Student: The target is a DUF488 domain-containing protein from Leptospira: MKVYTSYFANVRKLPEHIVPISIARYARYWKGQKYFPLAPDADTLKMPLEEYTDRFLTKLSKLSVETVILELGILSEGKDFALLCYEKPGDFCHRRLVAEWIEEKTGIKIEEYKAEKQEETKQPNLL

The starting binder is a nanobody, numbered sequentially along its chain: QVQLQESGGGLVQPGGSLRLSCAASGRIFSNDFMSWFRQAPGKEREFVATARWGGGSAFYADSVQGRFTVSRDNAKNTVYLQMNSLKPEDTAVYYCAILRFYPDGEIYWYWGQGTQVTVSS

All structures and binding effects here are computed predictions, with no experiments behind them.

Is F33->Y with F101->Y bad news for predicted binding?

Tutor: Yes, very bad news, so the starting design stays the parent. Its F33 in CDR1 rests on target L70, and F101 in CDR3 lies against target E66 and I69, all on one helix. Each edit adds only a hydroxyl, yet the variant cannot be placed reliably. Either hydroxyl might be poorly accommodated.

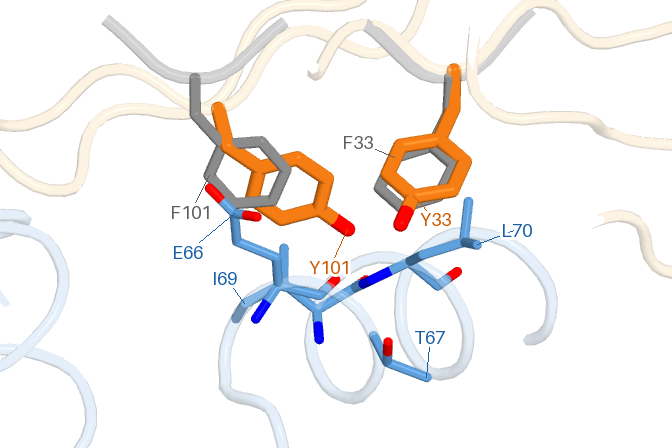
F101->Y and F33->Y, overlaid on the parent's pose near target E66, I69 and L70, with old side chains gray, new ones orange and target residues blue. Only one of the repeated predictions is pictured each time, with dashes for its possible hydrogen bonds; only those that persist from model to model count as bonds in the text.

Student: Is binding lost with P103->T and W109->D?

Tutor: Yes, predicted binding declines sharply. Both sit in CDR3, where position 103 makes no lasting contact before or after. W109 covers target M1, G73 and G78, while aspartate loses that hold and the binder docks differently. Glycines leave room for a broad ring, which a small carboxylate probably cannot fill.

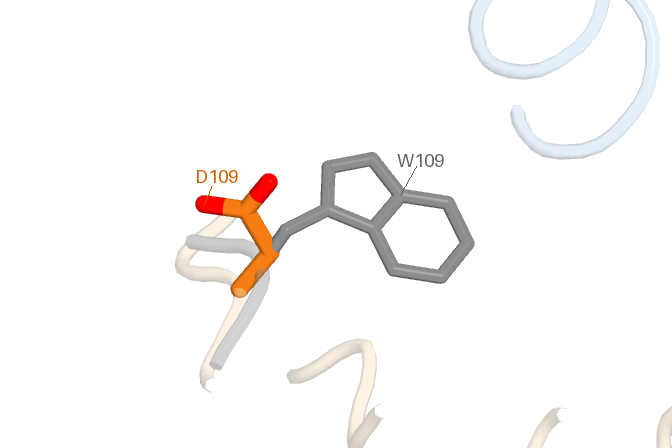
W109->D, with the parent overlaid on the new pose and no target residue close enough to draw.

Student: Label the variant with R52->N and P103->H as a predicted gain, loss or neutral.

Tutor: A large loss. R52 in CDR2 forms a salt bridge with target E66, and the shorter, uncharged asparagine finds no stable partner. Position 103 again stays clear of the target, so the missing bridge is the likelier cause.

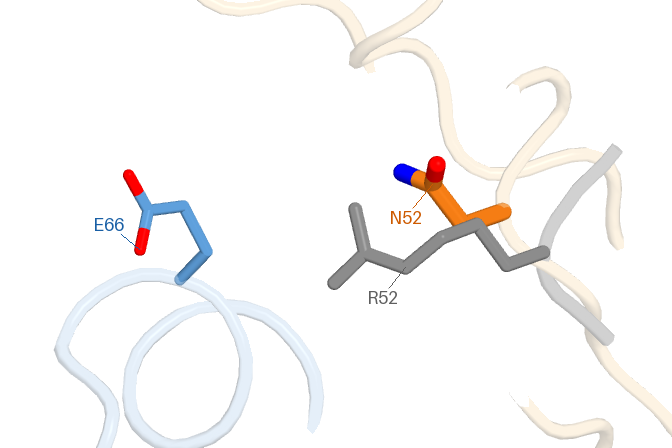
R52->N beside target E66.

Student: Say whether N31->F with G105->Q raises predicted binding.

Tutor: It doesn't; it lowers it. N31 in CDR1 hydrogen-bonds to target E66, which phenylalanine's ring cannot do. In CDR3, G105 only grazes target T106, G107 and I108, while glutamine settles against the latter two. That added contact may not repay the lost bond.

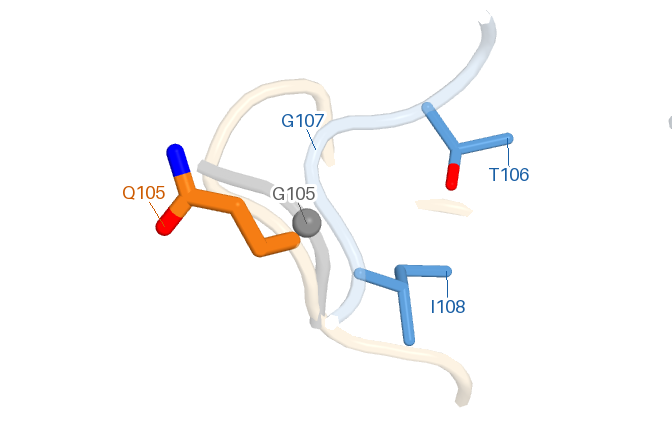
G105->Q near target T106, G107 and I108.

Student: Would you expect F101->Y with G105->A to destabilise the complex?

Tutor: Yes, it is likely much less stable. With the binder's F101 altered at target E66 and I69, and a methyl added near target T106 to I108, no trustworthy pose emerges. This has happened with F101->Y before, casting suspicion on its hydroxyl, though never as a lone edit.

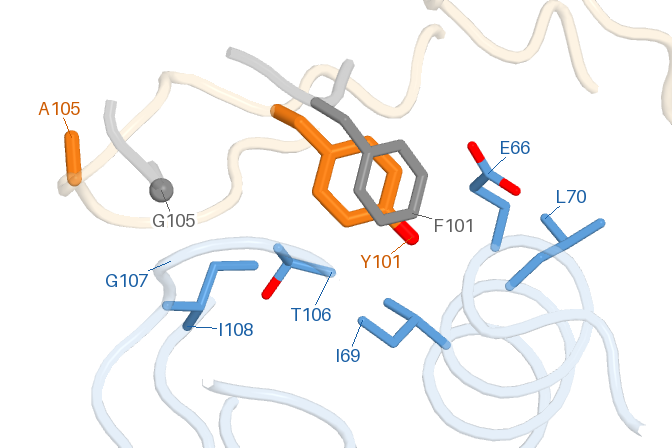
F101->Y and G105->A near target E66, I69, T106 and I108.

Student: Do N31->E and L99->E compromise binding relative to the parent?

Tutor: Yes, severely in the prediction, and the binder's placement becomes uncertain. One glutamate replaces the hydrogen-bond partner of target E66, inviting repulsion. The other replaces CDR3's L99, which leans on target L70. Charge plausibly suits neither spot.

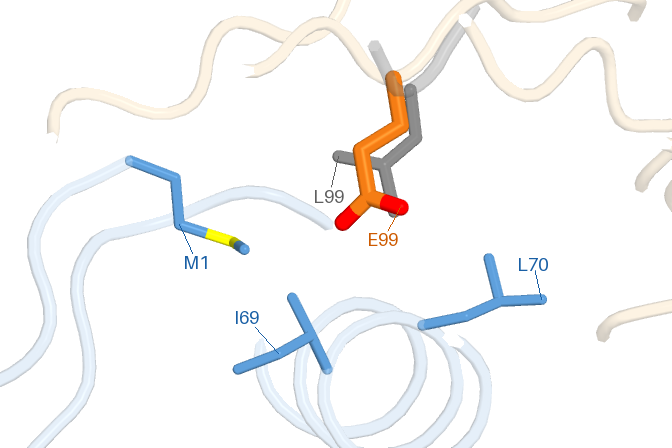
L99->E near target M1, I69 and L70.

Student: Is L99->V with W109->I bad news for predicted binding?

Tutor: Yes, very. V99 still reaches target L70, but I109 gives up tryptophan's contacts with target M1, G73 and G78 and merely brushes L70. The binder shifts, separating its T50 from L70 and its R52 and F101 from E66. Being hydrophobic is apparently not enough, and size may matter too.

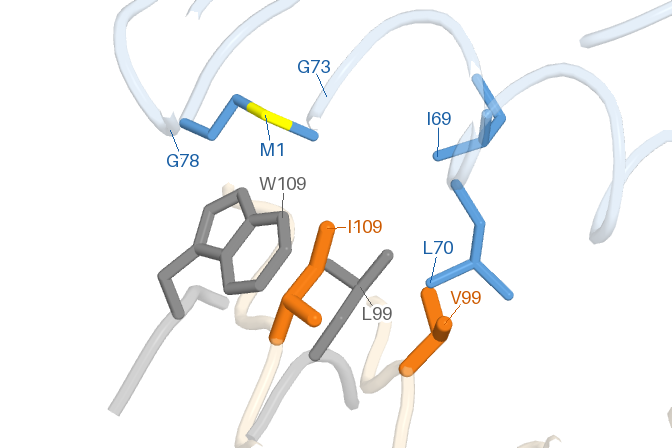
W109->I and L99->V near target M1, L70, G73 and G78.

Student: Is binding lost with F33->E and D104->N?

Tutor: Yes, predicted binding falls steeply. E33 hardly reaches target L70, and binder R52 loses its bridge to target E66, perhaps disturbed by the new negative charge. CDR3's position 104 skims target G107 either way. New contacts from binder L99 to target I69 and binder F101 to target T106 don't compensate.

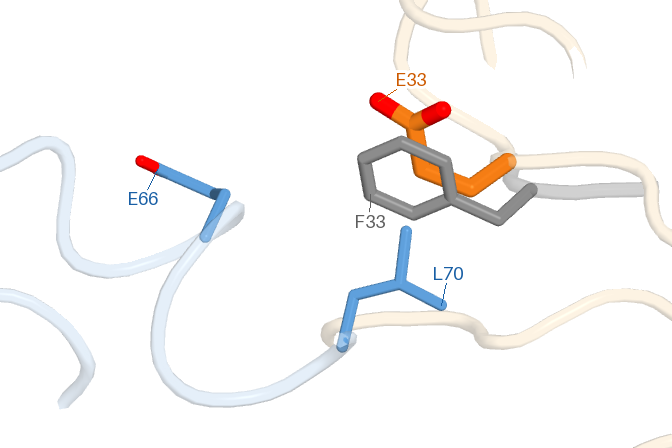
F33->E near target E66 and L70.

Student: Label the variant with F59->R and Y102->E as a predicted gain, loss or neutral.

Tutor: A gain, and it becomes the parent. F59 in CDR2 rests on target L70, whereas arginine lies along neighbouring E71 and forms a salt bridge with it. In CDR3, E102 drops tyrosine's faint contact with target T106, which binder F101 now meets. Pairing with this acidic helix is a plausible explanation, though the edits come together.

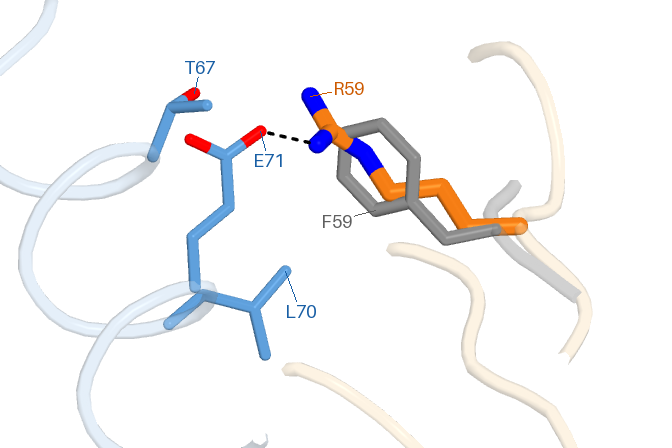
F59->R near target T67, L70 and E71.

Student: Say whether F33->Y with Y108->W raises predicted binding.

Tutor: It does, and both edits carry forward into the new parent. Y33 keeps the ring contacts that F33 has by now with target E66 and L70, and adds a hydrogen bond to E66. CDR3's position 108 only grazes target M1 with either ring, while binder I107 gains contact with target T106. The hydroxyl may supply the benefit, which would make F101->Y the likelier problem in the first variant.

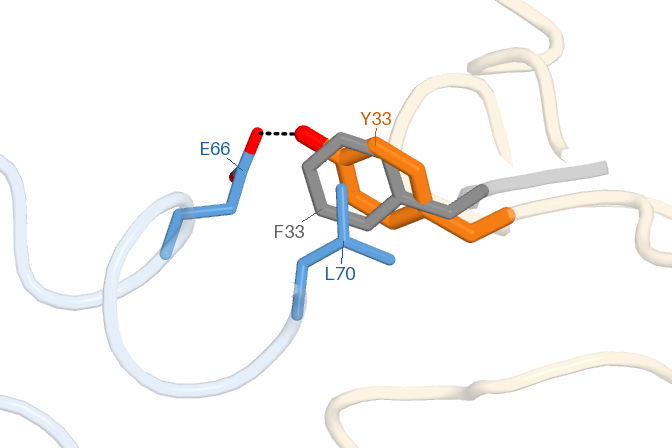
F33->Y beside target E66 and L70.

Student: Would you expect F101->Y with G105->V to destabilise the complex?

Tutor: Yes, it is likely destabilised a great deal. Y101 keeps target I69 but trades E66 for T106 and I108. The parent's G105 makes a backbone hydrogen bond with target I108, which valine loses, perhaps because it is less flexible. The framework loosens too: binder F37 leaves target G78, E44 loses its salt bridge to target K79, and F47 its backbone hydrogen bond to target E77.

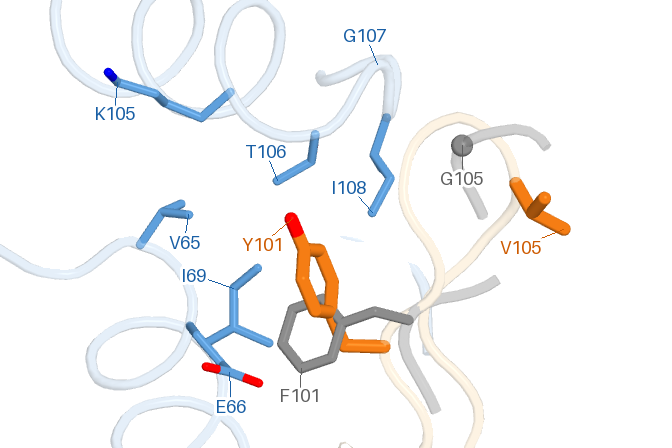
F101->Y and G105->V near target E66, I69, T106 and I108.

Student: Do I107->M and W109->R compromise binding relative to the parent?

Tutor: Yes, heavily in the prediction. I107 in CDR3 makes a backbone hydrogen bond with target M1 and nestles among M1, I69, T106 and I108. The variant docks differently, with M107 against target P37 and E71, and R109 bridging to E71. That bridge seems a poor exchange for the hydrophobic fit of isoleucine and tryptophan.

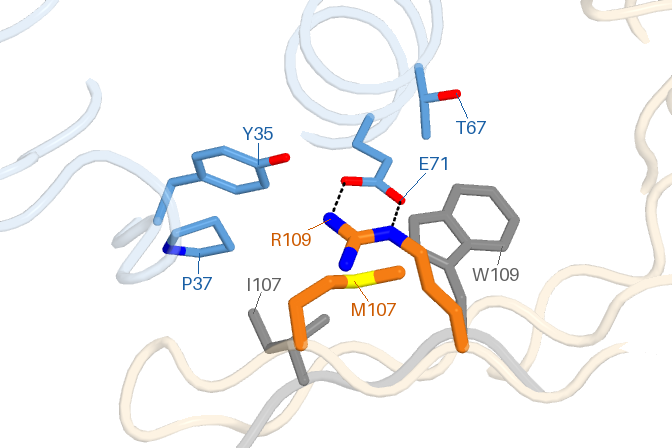
I107->M and W109->R near target P37 and E71, with the parent overlaid on the new pose.

Student: Is R52->H with W109->Y bad news for predicted binding?

Tutor: Yes, very bad news, with no dependable pose. Histidine is shorter than arginine and mostly uncharged, so probably cannot keep the bridge to target E66. Tyrosine offers a smaller ring than tryptophan for target M1, G73 and G78. Either could be responsible.

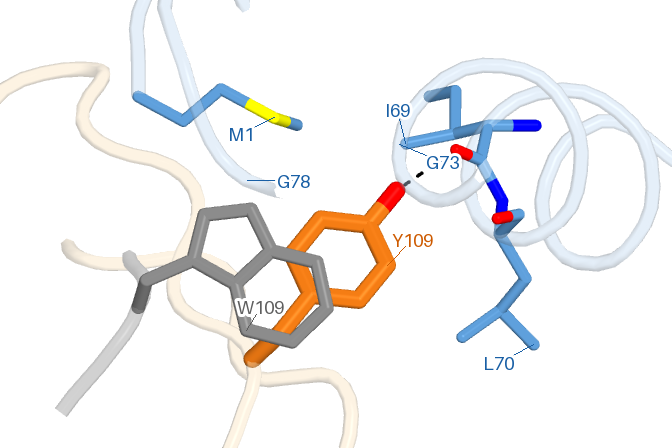
W109->Y near target M1, G73 and G78.

Student: Is binding lost with Y33->P and F101->L?

Tutor: Yes, predicted binding declines greatly. P33 touches target L70 and I74 but loses the hydrogen bond to E66. L101 keeps target E66 while exchanging I69 for T106 and I108. As the binder shifts, its W53 meets target T67 and L70 and its F47 meets E77, but framework F37, E44 and R45 lose their links to the target's E77 to K79 loop. The two rings may help hold the binder in register.

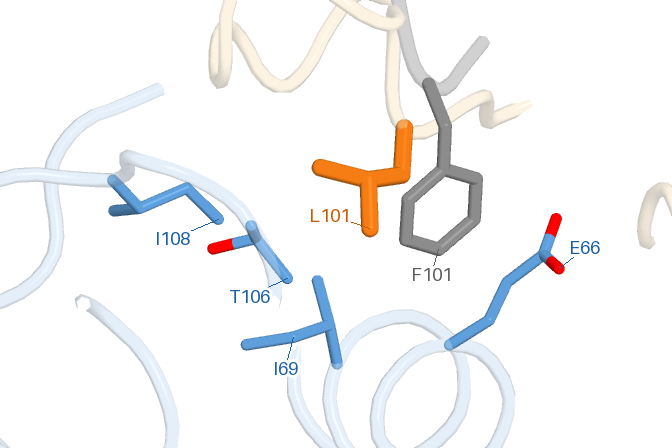
F101->L near target E66, I69, T106 and I108.

Student: Label the variant with R59->K and I107->Y as a predicted gain, loss or neutral.

Tutor: A large loss, and the binding position is unresolved. The parent's R59 lies on target L70 and E71 and bridges to E71; lysine keeps the charge but has less reach. Tyrosine may be too bulky for isoleucine's niche among target M1, I69, T106 and I108. Their effects cannot be separated.

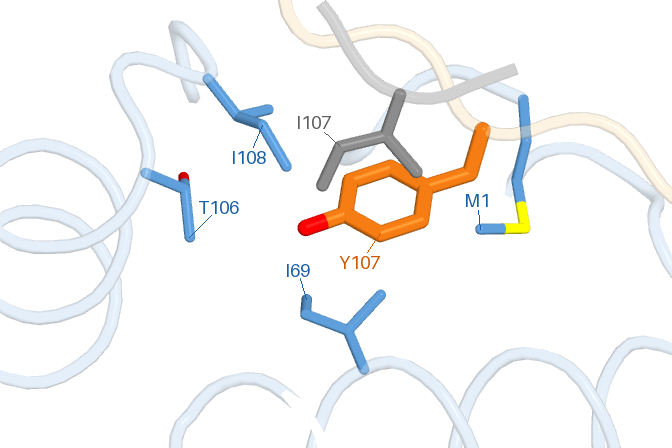
I107->Y near target M1, I69, T106 and I108.

Student: Which design is best overall?

Tutor: The one carrying F33->Y, F59->R, Y102->E and Y108->W, predicted to bind far better than the start, with a confidently modelled interface: QVQLQESGGGLVQPGGSLRLSCAASGRIFSNDYMSWFRQAPGKEREFVATARWGGGSARYADSVQGRFTVSRDNAKNTVYLQMNSLKPEDTAVYYCAILRFEPDGEIWWYWGQGTQVTVSS

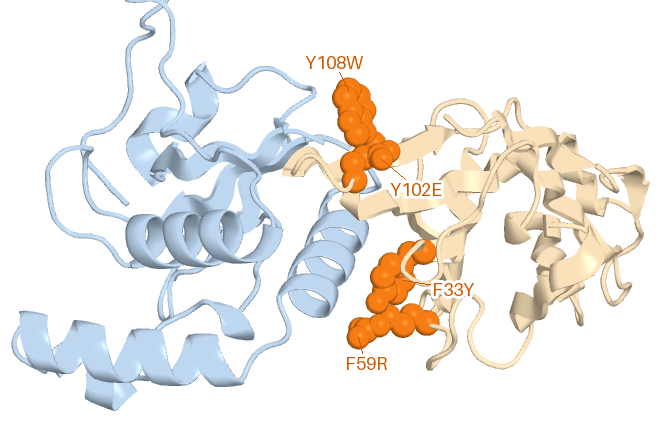
The final complex, with the target pale blue, the binder pale orange and side chains that differ from the start as orange spheres.

Student: What does this target want from a binder?

Tutor: The predictions favor hydrophobic cover for its helix at I69, L70 and I74, from binder Y33, F47, T50, L99 and F101. The helix's acids suit long positive side chains and hydrogen-bond donors: binder R52 and Y33 for E66, and R59 for E71.

In CDR3, they favor flexible G105 beside target I108, branched I107 by target M1 and I69, and broad W109 over M1, G73 and G78. Framework F37, E44, R45, F47 and W111 hold the target's E77 to K79 loop.

Since every edit comes paired, the cautions are inferences: avoid acids at binder positions 31, 33 and 99, shortening R52, and replacing F101, I107 or W109, even with similar residues.